Interviewer: What surface does the binder cover on this target, a DUF4397 domain-containing protein from Sphingobacteriaceae?

Designer: A stretch of strands and neighbouring loops, mixing aromatic and aliphatic side chains with polar ones. All structures and binding outcomes here are computed predictions, not assay results.

Interviewer: The target sequence is MKVFTFLVLSTVFLASCQKPSNQEPDLQSAVNVVNATIGMPQMGFFINGGKIQGDLLKYTDESGYFITFPGTRSFDVAADGITDYVLKTTVTFKQNTYHTVFIVGESGSVSSFFTDDDLSNPPSGKAKLRFVNTSPDAGNLILTLKNGTSLFTEQGYKGASQFITMDPGVYDLQVKTSTGTVLVERNVTIATGVIYTAWVKGLRSGTSNSPIGLQFRSIN

The starting design, a 64-residue minibinder, is MKLKELIKKMKKVVDEILRDGEDYEGYTIDIDDDFAFVVEIVRDGDKPEIFARLKRRRRRRRRR

A model of the two together, with the target as the first chain:
């Protein structure tokens, strides 16, 4: 790969004064991919046959946002990042939208769902939080404070809440089943101006390599 | 620099590259001391595919 320092203003075609009259491609879809698949320690993924990154995406890791074309595109996942396809599907990326694609399930039943990510800044002095359920065997889940206050409506498998506004501070959180069984407890610090996704990972049945847990992802 | 600001800069740079109409295979474009954009353009058929992502710049390793 060549390192290239690109000075936009130094091109023969000065951007603002020489924009073509035709409709430019709308390169305004931002996509993040999360490996939430139980029993798949790493994966590679492809959009319209193009491999997005060289390194394989490890379990619970995310790709980070990358820019690509909006529209309906093939989306394929290979366990070896080459030809061992475990998911071949399509996704539709919206213009001017941040998306997260969660790759979920277990071996033999890998699937995906995705969210539109409202990354607008939190109100001044506040943070934002949402809740996502990627656990295939845990049923409907509720994220609560330890004192019992529910933060969101129930989220089933592949469910995602809208963002809520939160005060910064230290919270004791619990993930509960619809019958009130506590599956996960987490102490977390919520920082001003930060956007959080709390997502449930793993299995309620609790294998040594894929125990149920709560993963946090933050964006400043 | 915040993520959304970085993504807006990345889009602007990618739009400039595509407008120039040159055949690009891949770029690393430095934006500051800590970050670079990695831009890949795959020309397969009439419509190119493009992928641009943020990458933390590699720092020189100190010897001990």

Each variant modifies the incumbent, the best binder so far. Would methionine in place of Pro48 disrupt binding?

Designer: No, predicted binding looks undisturbed. This loop proline only grazes target Phe69, so it may have little to lose, though the variant's pose is uncertain. The incumbent stays.

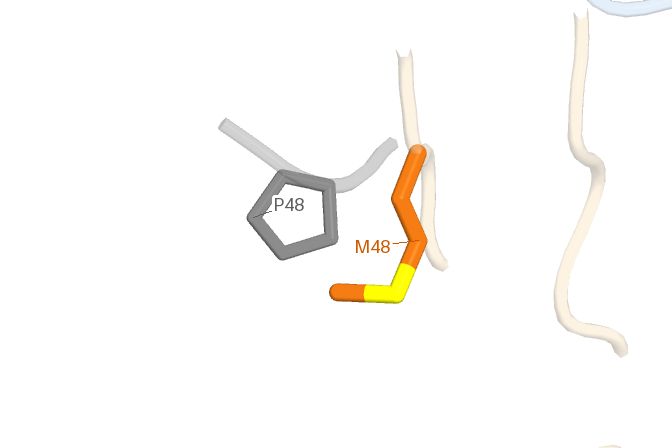
Methionine in place of Pro48, with the old side chain gray and the new orange; target residues, blue in these close-ups, are too distant to be drawn. Dashes in these pictures mark polar contacts in a single prediction; some don't hold up in repeat predictions, and the text doesn't count them.

Interviewer: What does glutamine in place of Glu16 do?

Designer: Nothing notable; modelled binding holds steady. Glu16, in the first helix, just brushes target Phe13, and glutamine finds no lasting partner. The charge seems dispensable, but the substitution is not kept.

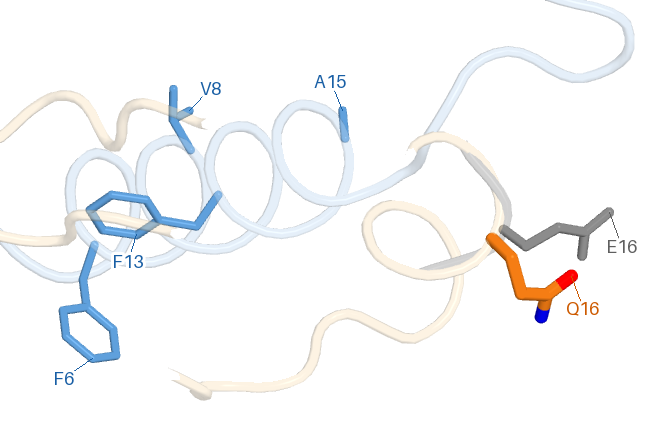
Glutamine in place of Glu16, with target Phe6, Val8, Phe13 and Ala15.

Interviewer: Rate serine in place of Lys11 as positive, negative or null for affinity.

Designer: Positive, the prediction says. Lysine on the first helix lies against target Leu27 and Gln28; serine keeps only Gln28, and the pose shifts. A shorter side chain may let the helix settle more comfortably against that loop. This becomes the incumbent.

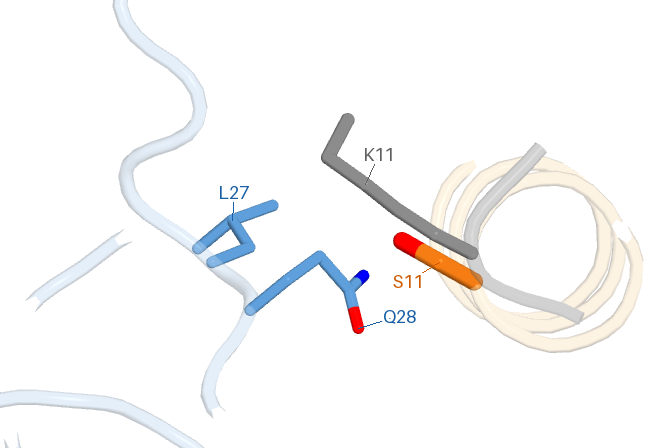
Serine in place of Lys11, with target Leu27 and Gln28.

Interviewer: I'm worried arginine in place of Phe51 might wreck binding. Should I be?

Designer: Yes, binding is predicted to worsen sharply. From the binder's third strand, Phe51 nestles among target Ile47, Gly50, Ile52, Phe66 and Thr68. Arginine yields no reliable pose, plausibly because that largely nonpolar patch suits a ring better than a charge. Phe51 stays.

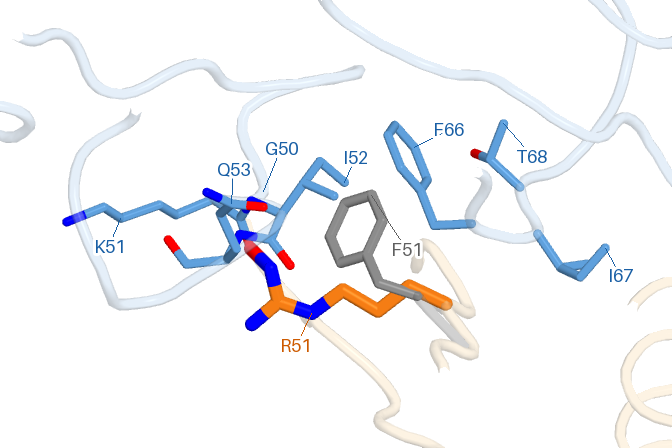
Arginine in place of Phe51, with target residues including Gly50, Ile52, Phe66 and Thr68.

Interviewer: How would you describe the combined impact of glutamate in place of Lys2, alanine in place of Glu16, glutamine in place of Phe51 and histidine in place of Arg53?

Designer: Strongly negative in the prediction, with no dependable pose, so all are dropped. Glu16 has no stable contact, Lys2 skims target Asn220, and Arg53 skims target Gln53, Tyr65 and Phe66. Losing the well-packed Phe51 is the likeliest cause, given the arginine result, but this variant cannot isolate it.

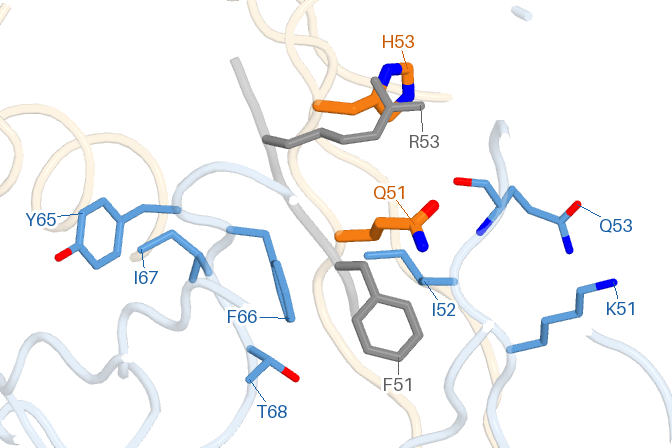
Glutamine in place of Phe51 and histidine in place of Arg53, laid onto the incumbent's pose, with target residues including Ile52, Gln53, Tyr65 and Phe66.

Interviewer: Would the variant with valine in place of Ile50 bind more weakly than the incumbent, or more strongly?

Designer: More strongly, by prediction, and it takes over. Both third-strand residues make a backbone hydrogen bond to target Thr68 and touch Phe69, but valine also packs against Thr68. The pose shifts, and binder Lys4 loses its packing on target Tyr98. Valine suits strands, and its smaller branched side chain may fit more snugly.

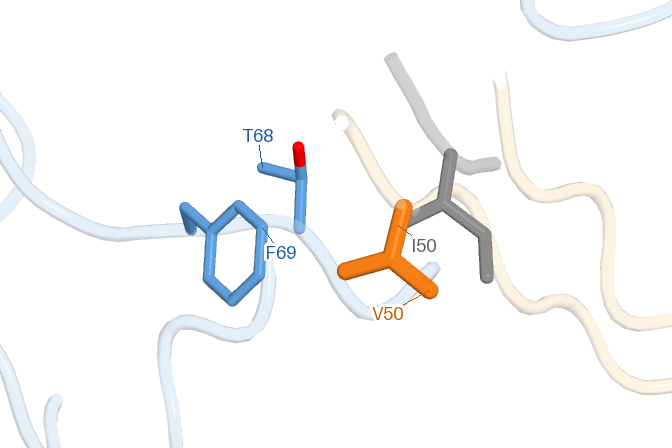
Valine in place of Ile50, with target Thr68 and Phe69.

Interviewer: Would arginine in place of Lys12, with aspartate in place of Glu49, disrupt binding?

Designer: No, the pair enhances predicted binding and is carried forward. Lys12 grazes target Pro25, whereas arginine has no steady partner. Aspartate keeps the third strand's salt bridge to target Arg73 but gives up glutamate's hydrogen bond and packing with Asn48. The pose shifts; the contacts explain neither the gain nor which substitution supplies it.

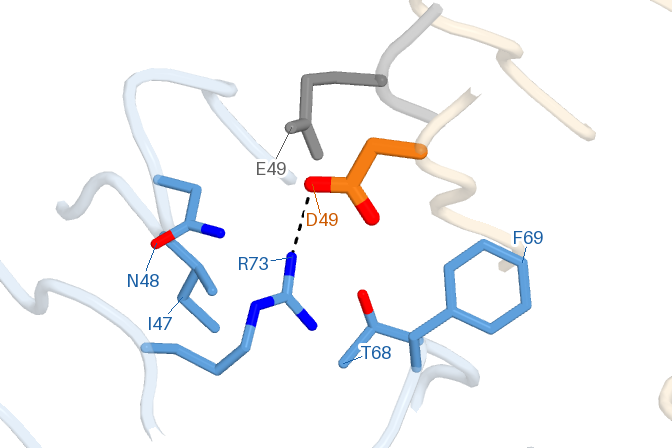
Aspartate in place of Glu49, with target residues including Asn48 and Arg73.

Interviewer: What does lysine in place of Ser11, with alanine in place of Val50, do?

Designer: It greatly weakens modelled binding, leaving no trustworthy pose, and is discarded. Ser11 lightly touches target Asp26 and Gln28, while Val50 rests on Thr68 and Phe69. Lysine undoes an earlier gain, and alanine may be too small to preserve the packing. Either or both could be responsible.

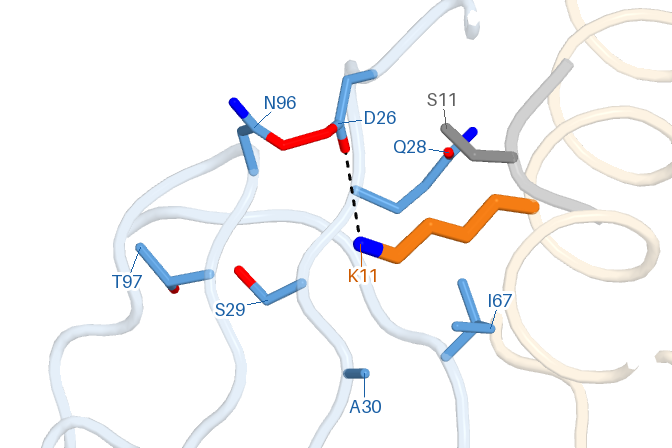
Lysine in place of Ser11, with target residues including Asp26, Gln28 and Ile67.

Interviewer: Rate tyrosine in place of Glu40 for affinity.

Designer: Heavily negative, as computed. Glu40, on the second strand, is in slight contact with target Lys51; tyrosine packs against target Leu7 instead. As the pose shifts, binder Arg53 gains packing on target Phe66 and binder Phe51 loses target Gly50. The bulky ring may push the binder into a poorer position, despite the new contacts. Glu40 stays.

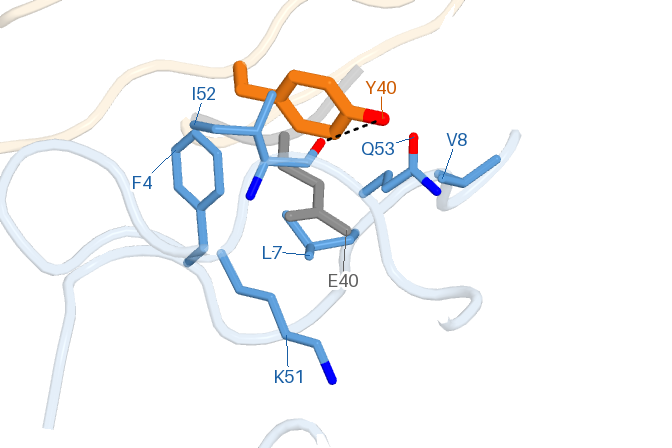
Tyrosine in place of Glu40, with target residues including Phe4, Leu7 and Lys51.

Interviewer: Should I worry about leucine in place of Ile7?

Designer: No, it seems to leave predicted binding alone. Both side chains reach from the first helix to target Tyr65, Ile67 and Tyr98, a hydrophobic patch that apparently accepts either shape. The pose shifts and binder Lys4 regains target Tyr98, but the incumbent stands.

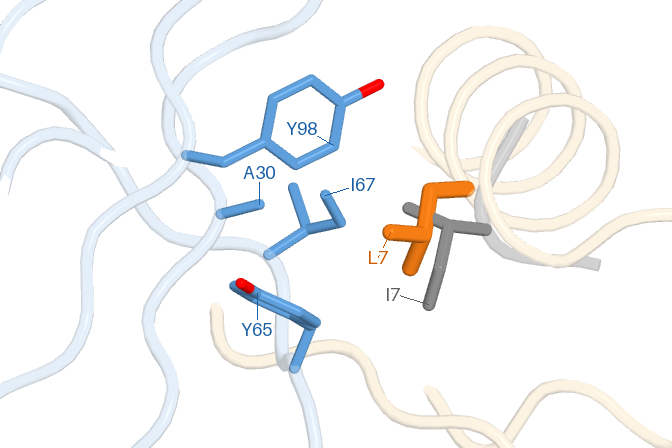
Leucine in place of Ile7, with target Ala30, Tyr65, Ile67 and Tyr98.

Interviewer: How would you describe the impact of serine in place of Arg60?

Designer: Negligible, in the model. The pose moves, but neither residue in this tail holds on to the target, which probably explains the indifference. It is not adopted.

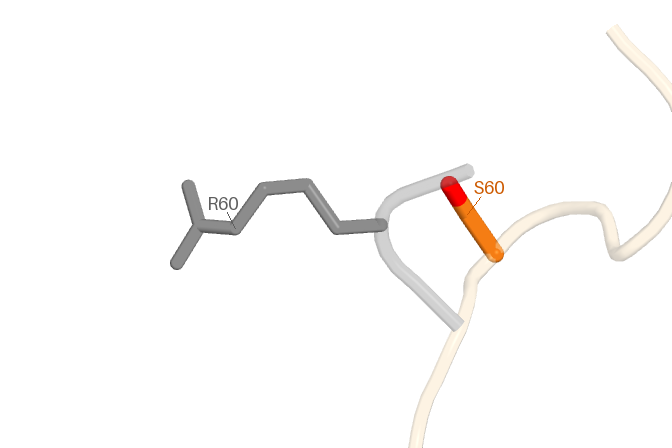
Serine in place of Arg60, with the old binder laid onto the new pose and no target residue near enough to draw.

Interviewer: Would proline in place of Val14 make binding weaker or stronger?

Designer: Much weaker, the prediction suggests, with no convincing pose. Val14 hardly reaches target Ile67, but it sits within the first helix. Proline lacks a backbone amide hydrogen and likely distorts that helix, so valine stays.

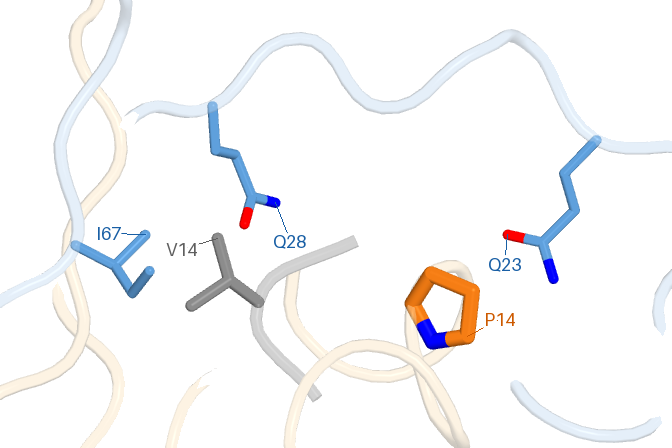
Proline in place of Val14, laid onto the incumbent's pose, with target Gln23, Gln28 and Ile67.

Interviewer: Take arginine in place of Lys2, leucine in place of Ile7, valine in place of Thr28 and phenylalanine in place of Arg53. Would they disrupt binding?

Designer: No, together they enhance predicted binding and form the new incumbent. Arg2 keeps lysine's packing on target Asn220 and adds a hydrogen bond to the Gly193 backbone. Binder Leu7 keeps isoleucine's contacts. Val28, on the first strand, brushes target Phe6 through Leu9, where threonine has no steady contact. Phe53 packs against target Ile52, Gln53 and Phe66, which arginine only skims.

The pose shifts, with binder Lys4 gaining target Tyr98 and binder Phe51 losing target Gly50. Leucine alone is about neutral, so the others probably contribute, but none can be singled out.

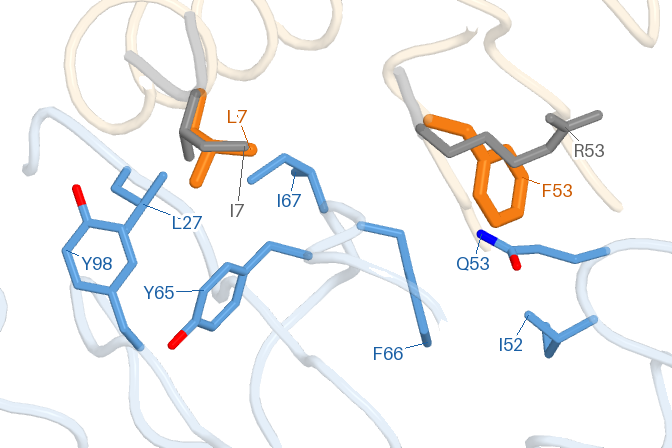
Leucine in place of Ile7 and phenylalanine in place of Arg53, with target residues including Ile52, Gln53, Tyr65, Phe66 and Tyr98.

Interviewer: What does aspartate in place of Glu5 do?

Designer: Little; computed binding holds steady. Neither acid on the first helix engages the target consistently. Binder Val50 loses its packing on target Thr68 at no evident cost, and the incumbent remains.

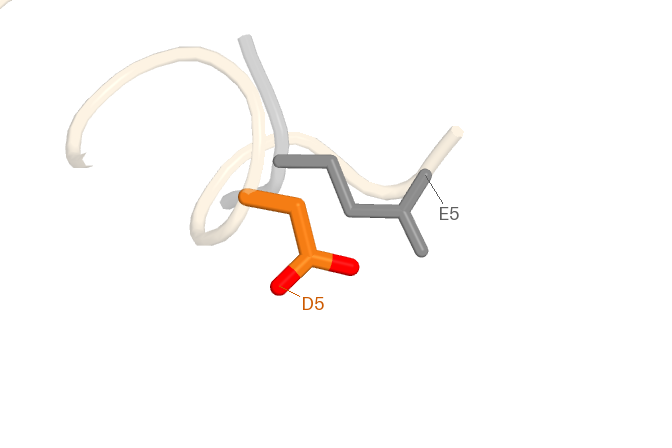
Aspartate in place of Glu5, with no target residue near enough to draw.

Interviewer: Rate this set: leucine in place of Lys4, tyrosine in place of Asp30, tyrosine in place of Asp49 and leucine in place of Val50.

Designer: Severely negative by prediction, with no credible pose, so none is kept. In the incumbent, Lys4 packs against target Tyr98 and Leu119 and hydrogen-bonds to the latter's backbone, while Asp30 grazes target Val8, Leu9 and Thr11. Asp49 pairs with target Arg73, and Val50 sits on Thr68 and Phe69. Leucine cannot make lysine's side-chain hydrogen bond, nor tyrosine a salt bridge, but the blame cannot be apportioned.

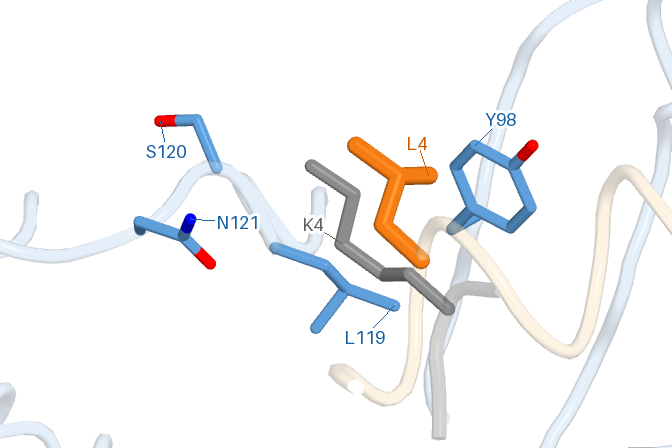
Leucine in place of Lys4, with target Tyr98, Leu119, Ser120 and Asn121.

Interviewer: Should I fear glutamate in place of Lys8, with lysine in place of Asp44?

Designer: Yes, binding is predicted to deteriorate badly, and the pose becomes uncertain. Lys8, on the first helix, lies against target Asp26, while Asp44 is in a loop with no regular target contact. Either charge reversal could be at fault, and both are dropped.

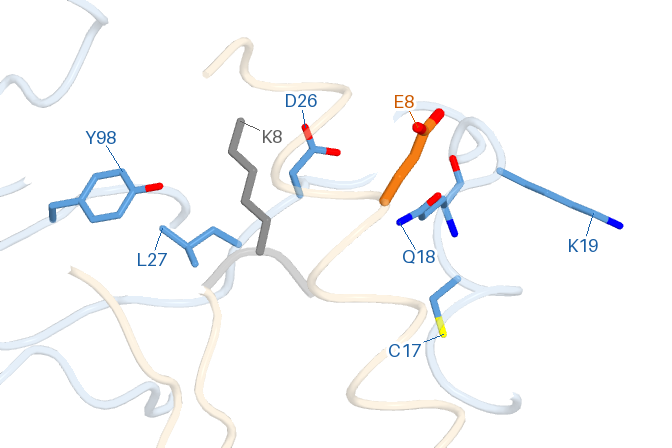
Glutamate in place of Lys8, laid onto the incumbent's pose, with target residues including Asp26, Leu27 and Tyr98.

Interviewer: And the impact of glutamate in place of Lys8, with isoleucine in place of Val42?

Designer: Negligible for predicted binding, so the incumbent holds. Glu8 trades lysine's packing on target Asp26 for a hydrogen bond to Tyr98. Neither residue at second-strand position 42 stays in touch with the target. Glutamate can evidently be accommodated, which casts suspicion on Lys44, alone or in combination, in the previous variant.

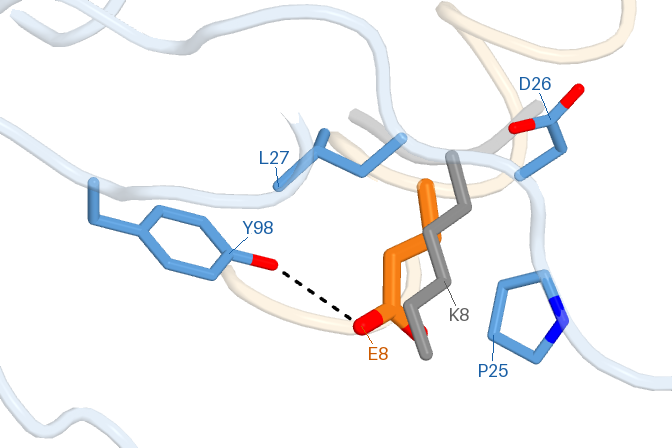
Glutamate in place of Lys8, with target Pro25, Asp26, Leu27 and Tyr98.

Interviewer: Which design comes out best?

Designer: The incumbent carrying Arg2, Leu7, Ser11, Arg12, Val28, Asp49, Val50 and Phe53. It is predicted to bind far better than the start, with a confidently modelled interface. Its sequence is MRLKELLKKMSRVVDEILRDGEDYEGYVIDIDDDFAFVVEIVRDGDKPDVFAFLKRRRRRRRRR

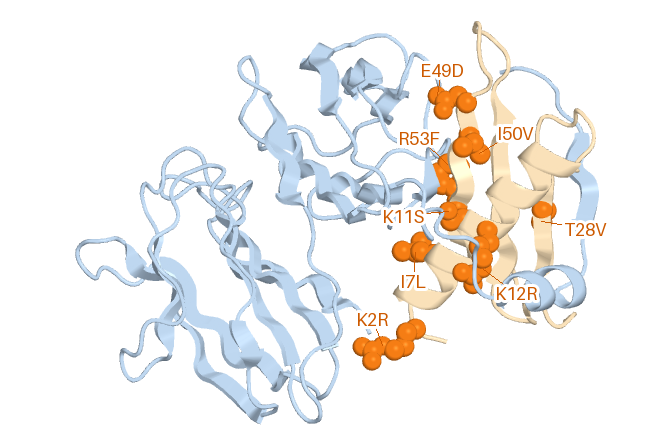
The final complex, with the target pale blue, the binder pale orange and side chains that differ from the start as orange spheres.

Interviewer: What does this target want from a binder?

Designer: The predictions favor a strand and a helix sharing the interface. On the strand, binder Val50 and Ala52 make backbone hydrogen bonds to target Thr68 and Ile67. Position 50 does best with compact, branched valine, and position 51 with phenylalanine against target Ile47, Ile52 and Phe66. The best design flanks them with an acid at 49 for target Arg73 and another aromatic at 53, though neither is tested alone.

At the helix, they favor leucine or isoleucine at 7 against target Tyr65, Ile67 and Tyr98, and small serine at 11 beside target Gln28. Binder Arg2 and Lys4 add hydrogen bonds to the target's backbone, and Leu3 packs against target Tyr65 and Ile219.

The predictions argue against a charged or polar residue at binder position 51, proline at 14, tyrosine at 40 and, less certainly, lysine at 44.